Target sequence: MKYTTKNWIDTANYDIKTAVAETRQTIKSIIRKYICNLASLGISIQKVILFGSYANGTFTKDSDIDIAVISNEFEKMRLWDKAKYLGRAARGIPYPIEAIGVSPSEFEKSRQGTLIDEVKRNGIEIQI

Starting binder sequence: MNDPFEIIKFAALEVVKKMGLNTKEVEKILESEDFIEILKDLVEDKKKGGNKGYKKFKKFSKKLGDEIFELLYEVLIELIEGYLEDLLDFFKEI

Predicted complex (target, then binder):
């Protein structure tokens, strides 16, 4: 590849970085709002991991934001009750969030080939 | 929110124009509705180390000569690599 071509590619990569930066900040802000909503419902948050298309860079305008929420409160909670809190936390957020609730025990004990294992291997921890 | 594949496509069009490679055939390929799925497969190639996306892109681009195809492929791969590196850095920062 010629030297001049590499310079044009480097400029294009900087432009791509700039063009997606606001989207990435918006996603972080939406996740933080959701986490605050969960906390206000009494769900203490130990860890939040972004996964799926936003974490691996394959998202489109129609993609949901996929997150895993790790909380001690989920250790003894039935699946139906988890779904209720996760659904309530989405109220007032104008973007589709697809959250899974994971207890610390489930997170540590996950087996190869499960969704939680994929989250651990390929997800990106969001600092809260 | 911006679609990253549309952004990469637009950037690739700009680079090929600067290279003087924006022939009718190259522009038709990059502007095709099917090209976005090829970009997704090329991203998977880079993430998982396969060549499914390369093979699909080569078949899709049959009308290009080998030299033009390889130049276009190299541009796309460099842009995809830069995008993936920036994605990792952005979310891990801070």
């Amino acid at each position: 590849m010629k030297y001049t071509t590499k310079n044009w590619i480097d400029t294009a990569n900087y432009d791509i970085k700039t063009a997606v930066a606001e989207t990435r900040q918006t996603i972080k802000s939406i996740i933080r709002k959701y986490i605050c909503n969960l906390a206000s419902l009494g769900i203490s948050i130990q860890k939040v991991i972004l996964f799926g298309s936003y974490a691996n860079g394959t998202f489109t305008k129609d993609s949901d934001i996929d997150i895993a929420v790790i909380s001690n409160e989920f250790e003894k909670m039935r699946l139906w009750d988890k779904a209720k809190y996760l659904g309530r936390a989405a109220r007032g957020i104008p973007y589709p969030i697809e959250a899974i609730g994971v207890s610390p025990s489930e997170f540590e004990k996950s087996r190869q080939g499960t969704l939680i294992d994929e989250v651990k291997r390929n997800g990106i921890e969001i600092q809260i | 929110m911006n679609d990253p594949f549309e952004i990469i496509k637009f950037a690739a069009l700009e680079v090929v124009k600067k290279m003087g490679l924006n022939t009718k055939e190259v522009e038709k390929i990059l502007e095709s509705e099917d090209f976005i799925e090829i970009l997704k497969d090329l991203v998977e190639d880079k993430k998982k180390g396969g060549n499914k996306g390369y093979k699909k892109f080569k078949k899709f681009s049959k009308k290009l000569g080998d030299e033009i195809f390889e130049l276009l492929y190299e541009v796309l791969i460099e842009l995809i690599e830069g995008y993936l590196e920036d994605l990792l850095d952005f979310f891990k920062e801070i």

The target is a bacterial protein containing a polymerase nucleotidyl transferase domain, and the binder is a 94-residue minibinder. The site runs along the target's helical residues from T5 to I30 and takes in L50, the stretch from Y54 to K61, Y95 and residues around I124. All structures and outcomes here are computed predictions, not laboratory measurements. Target residues are labeled as such, and all others belong to the binder. Each mutant is built on the current lead, the best design so far, and compared with it. The first lead is the starting binder, which cannot be placed on the target with confidence.

With L79I, in helix 5, the predicted affinity of the binder for the target falls. Isoleucine keeps the position hydrophobic but moves the branch closer to the backbone, which helices accommodate less well. Neither design has a reliable pose, so no contact can explain the decline. L79 stays.

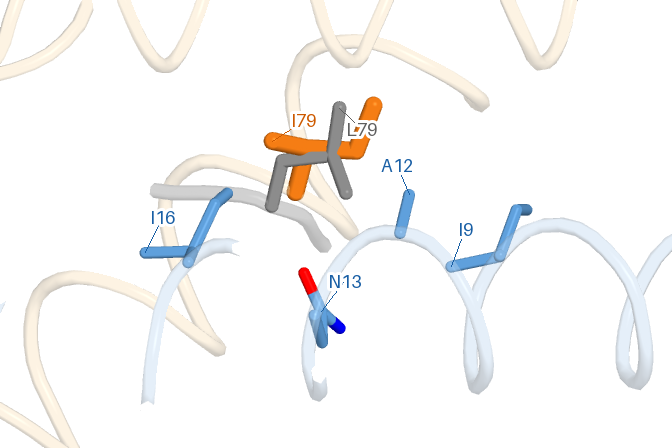
Position 79 in L79I beside target I9, A12, N13 and I16, with the old side chain gray, the new one orange and target residues blue. Throughout, dashed lines are the polar contacts of just the one model drawn; the discussion ignores those that don't recur across predictions.

When F91K is introduced, further along helix 5, the modelled complex is much tighter. A well-defined pose now appears, with K91 resting against target I124. Lysine can lay its methylene groups on a hydrophobic residue while keeping its charge in water, which may suit this spot better than an aromatic ring. This mutant becomes the current lead.

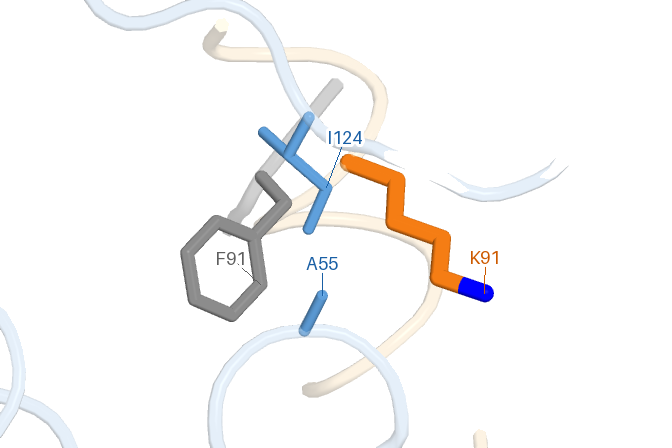
F91K with target A55 and I124, the old binder superimposed on the new pose.

The binder bearing M1P is predicted to stick to the target less well than the current lead. M1, in the N-terminal loop, nestles among target T23, T26, I27 and Y95, whereas proline makes no lasting contact. Its short ring probably cannot reach this largely nonpolar patch, and a hydrogen bond gained between N2 and target T23 does not compensate. M1 is kept.

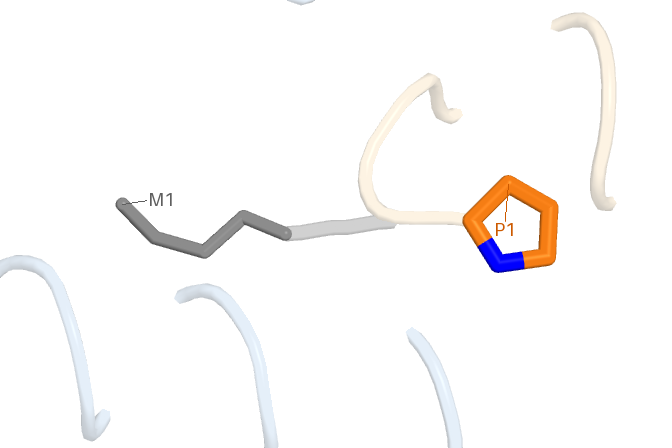
M1P, with the old binder superimposed on the new pose and no target residue near enough to draw.

Given D86W and I94R together, the model would expect greatly diminished binding. In the lead, D86 on helix 5 lies against target K17 and forms a salt bridge with target R24. The terminal I94 touches target E125 and makes a backbone hydrogen bond to target Q127. The mutant has no dependable pose. Removing an acid and adding a base near this positive surface may be unfavorable, but the effects cannot be separated. Both edits are dropped.

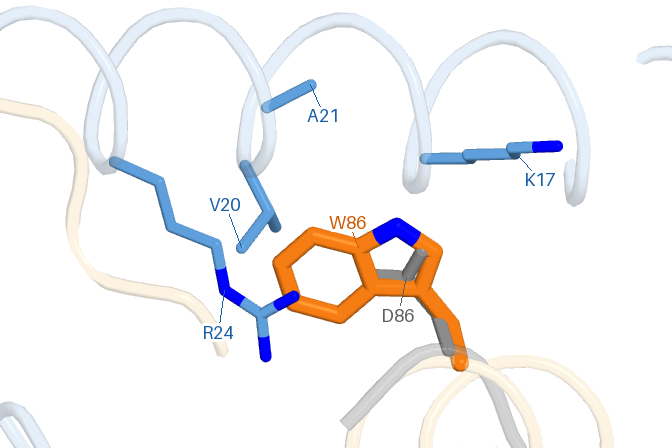
D86W beside target K17, V20, A21 and R24.

The N2K variant is likely to bind the target about as well as the current lead. N2, in the N-terminal loop, hydrogen-bonds to the backbone of target A19 and, through its own backbone, to target T23. Lysine trades these for a salt bridge with target E22, while E78 loses a backbone hydrogen bond to target N13. The exchanges appear to balance, and the lead is unchanged.

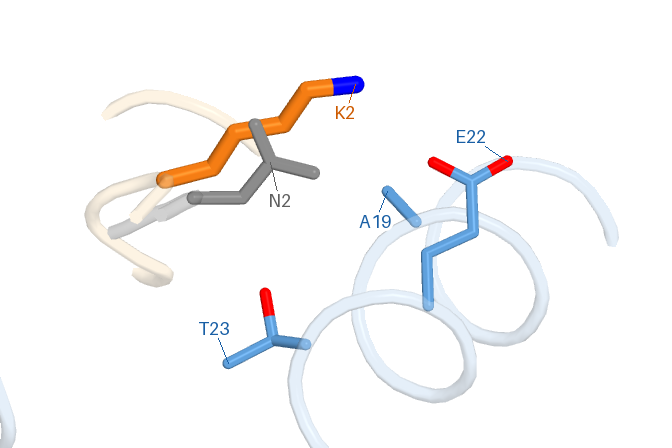
N2K beside target A19, E22 and T23.

With F5L, in helix 1, the computed affinity falls. F5 leans on target T58, but the smaller leucine holds no steady contact, suggesting that the ring's reach is needed to meet this target loop. D3 gains a hydrogen bond to the backbone of target K61, and E78 again loses its bond to target N13. F5 is retained.

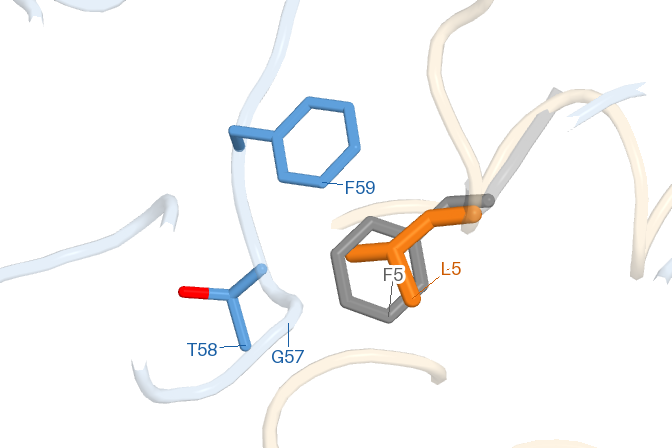
F5L beside target G57, T58 and F59.

When E74Q is introduced in helix 5, the predicted complex is essentially no different in strength. E74 only grazes target M1, and glutamine has no persistent partner. The charge at this peripheral position seems to matter little, and the edit is not adopted.

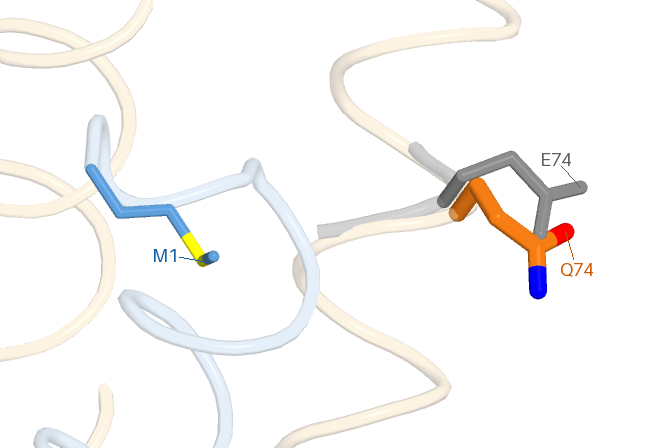
E74Q beside target M1.

The binder bearing E78T is expected to hold the target less well than the current lead. E78, in helix 5, has a salt bridge to target K6, a contact with target I9 and the backbone hydrogen bond to target N13. Threonine keeps only the contact with target I9, and contacts further along the helix rearrange. A short, β-branched residue may seat this part of the helix less well than a long, flexible one. The edit is discarded.

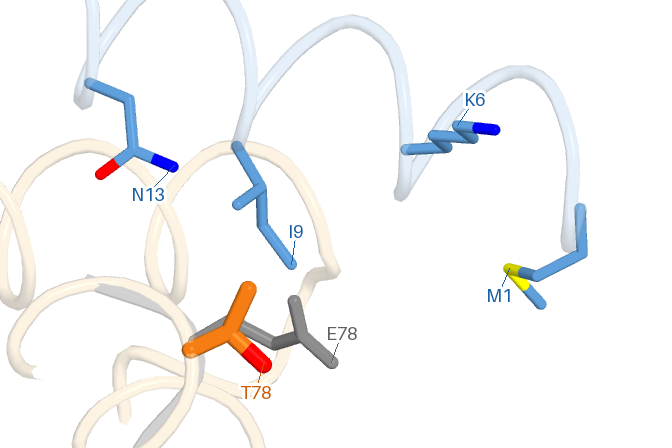
E78T beside target M1, K6, I9 and N13.

Given L79N, the model would expect sharply diminished binding. In the current lead, L79 extends from helix 5 onto target A12 and I16, and with asparagine the pose becomes uncertain. Placing a polar amide against these nonpolar residues probably costs hydration without supplying a hydrogen-bond partner. Leucine remains.

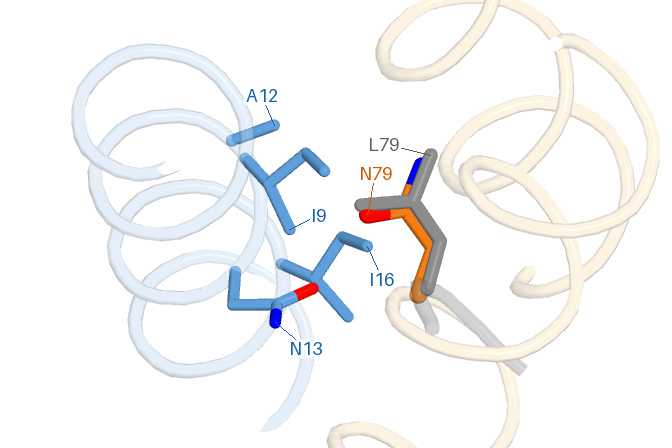
L79N beside target I9, A12, N13 and I16.

The variant combining V75I and I94F is likely to bind about as well as the current lead. In helix 5, the marginal contact of V75 with target I9 disappears. At the C-terminus, phenylalanine leaves target E125 and Q127 and spreads over target R24, I27, K28, L50, I124 and I126. Meanwhile F90 loses target I124, and D86 gives up its salt bridge for a hydrogen bond to the backbone of target K17. The broader packing brings no net predicted gain in this pair, and neither edit is kept.

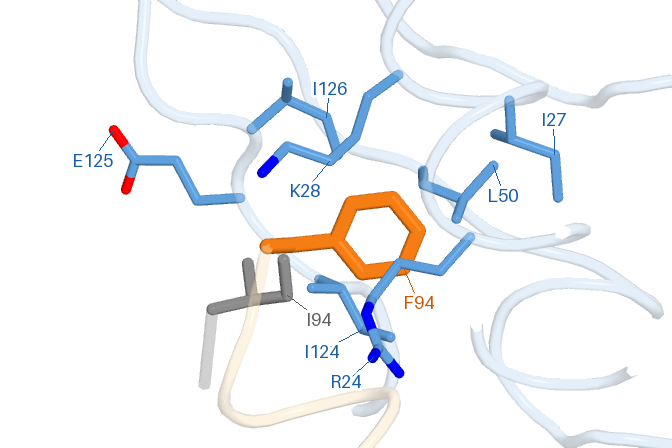
I94F among target R24, I27, K28, L50, I124, E125 and I126.

With E93N, at the end of helix 5, the predicted affinity rises greatly. E93 has no stable partner, whereas N93 lies against target R24 and makes a backbone hydrogen bond to target K28. D86 switches from target R24 to the backbone of target K17, and both D86 and F90 settle onto target V20. Asparagine often favors the backbone shapes found at helix ends, so it may help the terminus lie along the target helix. This mutant is the new lead.

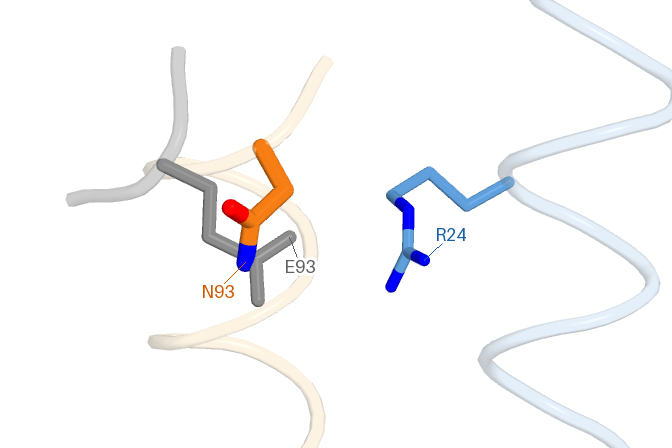
E93N beside target R24.

When I94L is introduced, the modelled complex is weaker. The terminal I94 now sits on target R24 and I27, with a backbone hydrogen bond to target K28. Leucine contacts target R24, K28, I124 and I126, but its backbone bonds to that of target Q127 instead, and N2 loses its bond to target A19. The shift of the terminal hydrogen bond away from target K28 may be the cost. I94 stays.

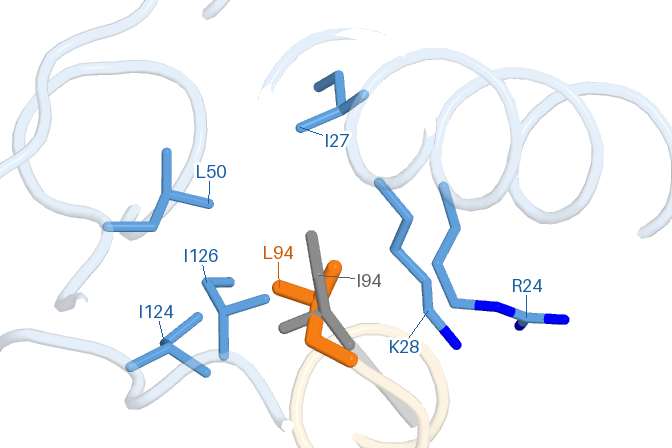
I94L among target R24, I27, K28, L50, I124 and I126.

The binder bearing V15I and E78K is predicted to stick to the target better than the current lead. In helix 1, V15 touches target I9, and the larger isoleucine also reaches target W8. K78 preserves the contact with target I9 and the backbone bond to target N13, both made by E78 in this lead. I94 gains contact with target K28, while M19 loses target T5. Added hydrophobic packing is a plausible cause, but neither edit is tested alone. Both are carried forward.

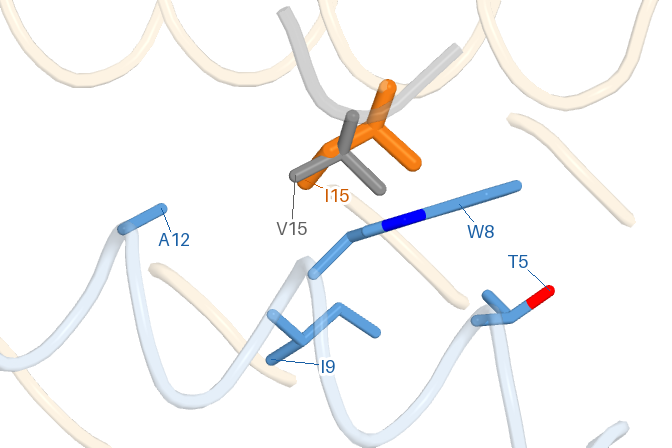
V15I beside target T5, W8, I9 and A12.

Given N93I, the model would expect much poorer binding. Isoleucine still touches target R24, but positions 93 and 94 both lose their backbone hydrogen bonds to target K28, and F90 leaves target T23. This supports the inference that asparagine helps by shaping the end of helix 5, since contact with target R24 alone is not enough. N93 is retained.

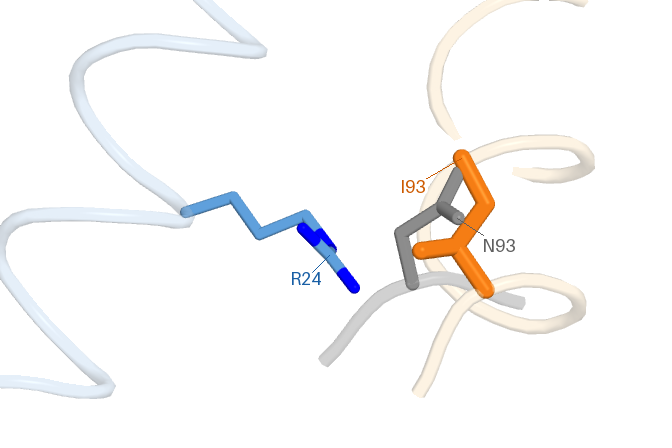
N93I beside target R24.

The variant with both M1I and I94Y is likely to bind far less avidly than the current lead. At the N-terminus, isoleucine keeps target I27, Y54 and Y95 and exchanges target T23 for T26. At the C-terminus, tyrosine keeps only target I124, losing target R24 and K28 along with the backbone bond. D86 also loses its hydrogen bond to target K17 and its contact with target V20. The C-terminal changes look more damaging, though the pairing leaves this unproven. Neither edit is adopted.

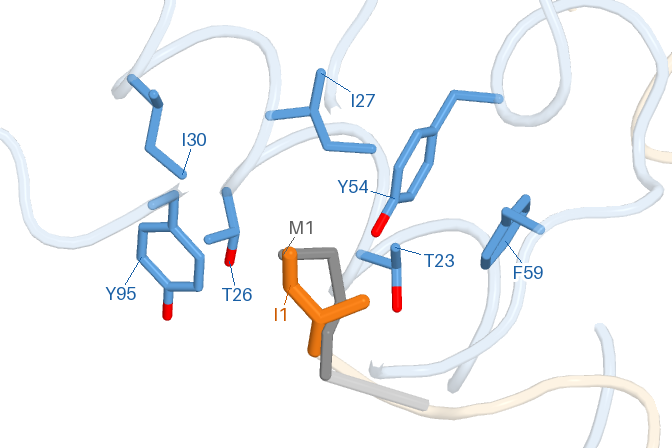
M1I among target T23, T26, I27, I30, Y54, F59 and Y95.

With V75Q and K91R, both in helix 5, the computed affinity falls. Q75 makes fuller contact with target I9 than valine does, and R91 stays on target I124 while adding a hydrogen bond to the backbone of target A55. Elsewhere, M1 loses target Y54, D3 loses target K61 and I15 loses target W8. The local gains may come at the expense of the binder's N-terminal region, but neither edit can be singled out. The lead stands.

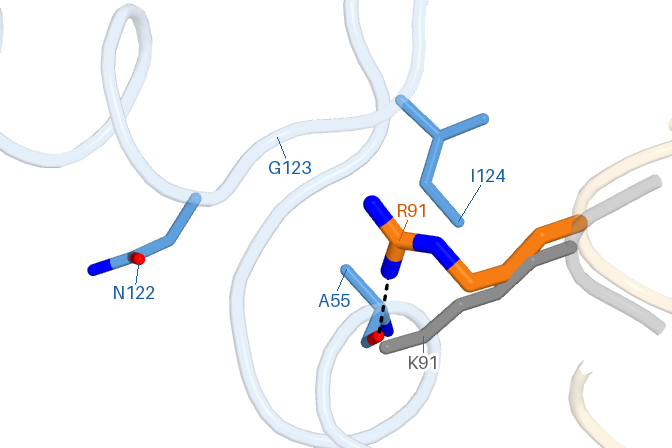
K91R beside target A55, N122, G123 and I124.

When K91E is introduced, the predicted complex is weaker. Glutamate rests on target I124 just as lysine does, so the contacts do not explain the result. The reversed charge or shorter hydrocarbon stem may be responsible. K91 is kept.

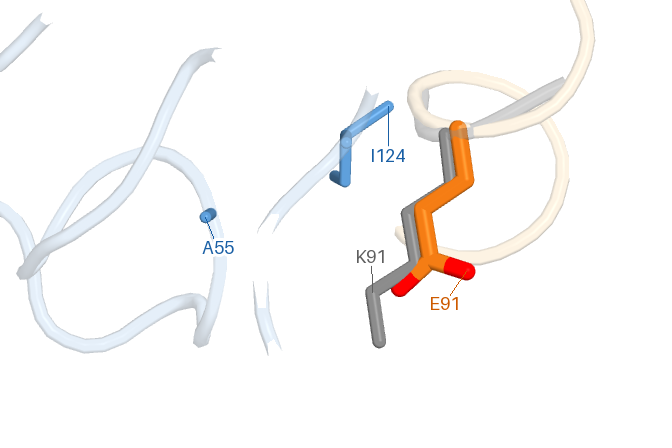
K91E beside target A55 and I124.

The binder bearing L79F is expected to stick less well than the current lead. L79 contacts target I16, and phenylalanine extends this to target I9 and A12. I7 gains target D15, but M1 loses target Y54 and D3 loses target K61. The ring may be bulky enough to shift the binder. Together with the isoleucine and asparagine mutants, this suggests that both shape and hydrophobicity matter here. L79 stays.

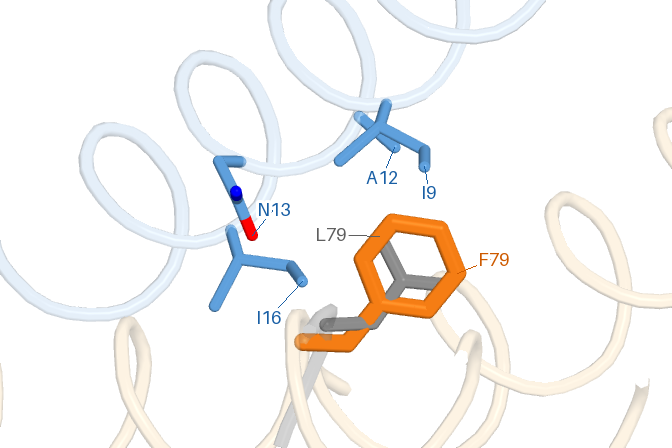
L79F beside target I9, A12, N13 and I16.

Given I94L, now on the lead that includes V15I and E78K, the model would expect diminished binding. Leucine keeps target R24 and I124 and adds target I126, but loses both the packing and the backbone bond with target K28. F90 also loses target L50. As before, leucine appears to draw the terminus away from its hold on target K28, and the edit is dropped.

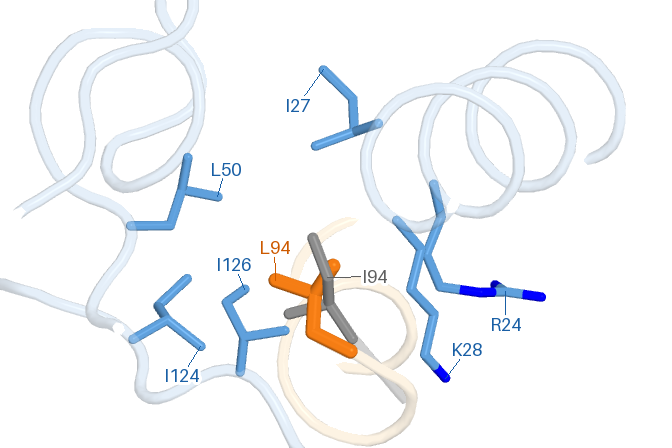
I94L among target R24, I27, K28, L50, I124 and I126.

The best design overall carries V15I, E78K, F91K and E93N. It has a confidently modelled interface and is predicted to bind far better than the starting binder.

Final binder sequence: MNDPFEIIKFAALEIVKKMGLNTKEVEKILESEDFIEILKDLVEDKKKGGNKGYKKFKKFSKKLGDEIFELLYEVLIKLIEGYLEDLLDFKKNI

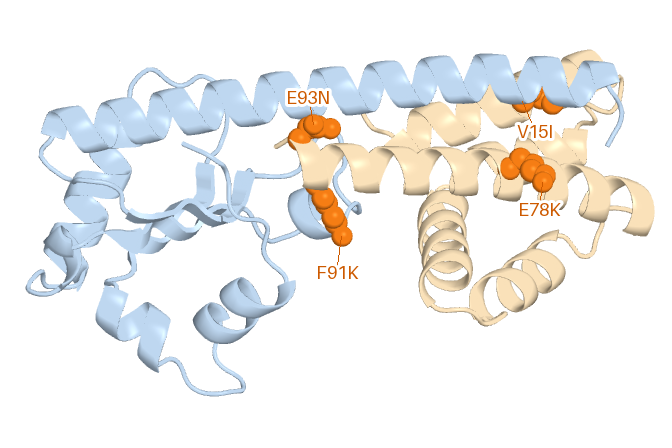
The final complex, with the target pale blue, the binder pale orange and side chains that differ from the start shown as orange spheres.

The predictions favor a binder that covers the nonpolar face of the target's helices and is secured at both termini. Helix 5 supplies leucine at 79 against target I16, Y83 against target I16 and V20, and F90 against target V20, T23, R24 and L50, although 83 and 90 are never varied. D86 hydrogen-bonds to the backbone of target K17. The largest predicted gains come from lysine at 91, on target I124, and asparagine at 93, which with I94 makes backbone hydrogen bonds to target K28. The N-terminal region favors methionine at 1, against target T23, I27, Y54 and Y95, and phenylalanine at 5, against target T58. Isoleucine at 15, on target W8 and I9, and lysine at 78 are favored as a pair. Positions 2 and 74 tolerate the polar replacements tried.

The predictions disfavor shortening the side chains at 1, 5 or 78, placing isoleucine, asparagine or phenylalanine at 79, and using phenylalanine or glutamate at 91. They also disfavor glutamate or isoleucine at 93 and leucine at 94. Extra contacts at an edited residue do not reliably improve predicted binding, particularly when contacts at either terminus are lost in exchange.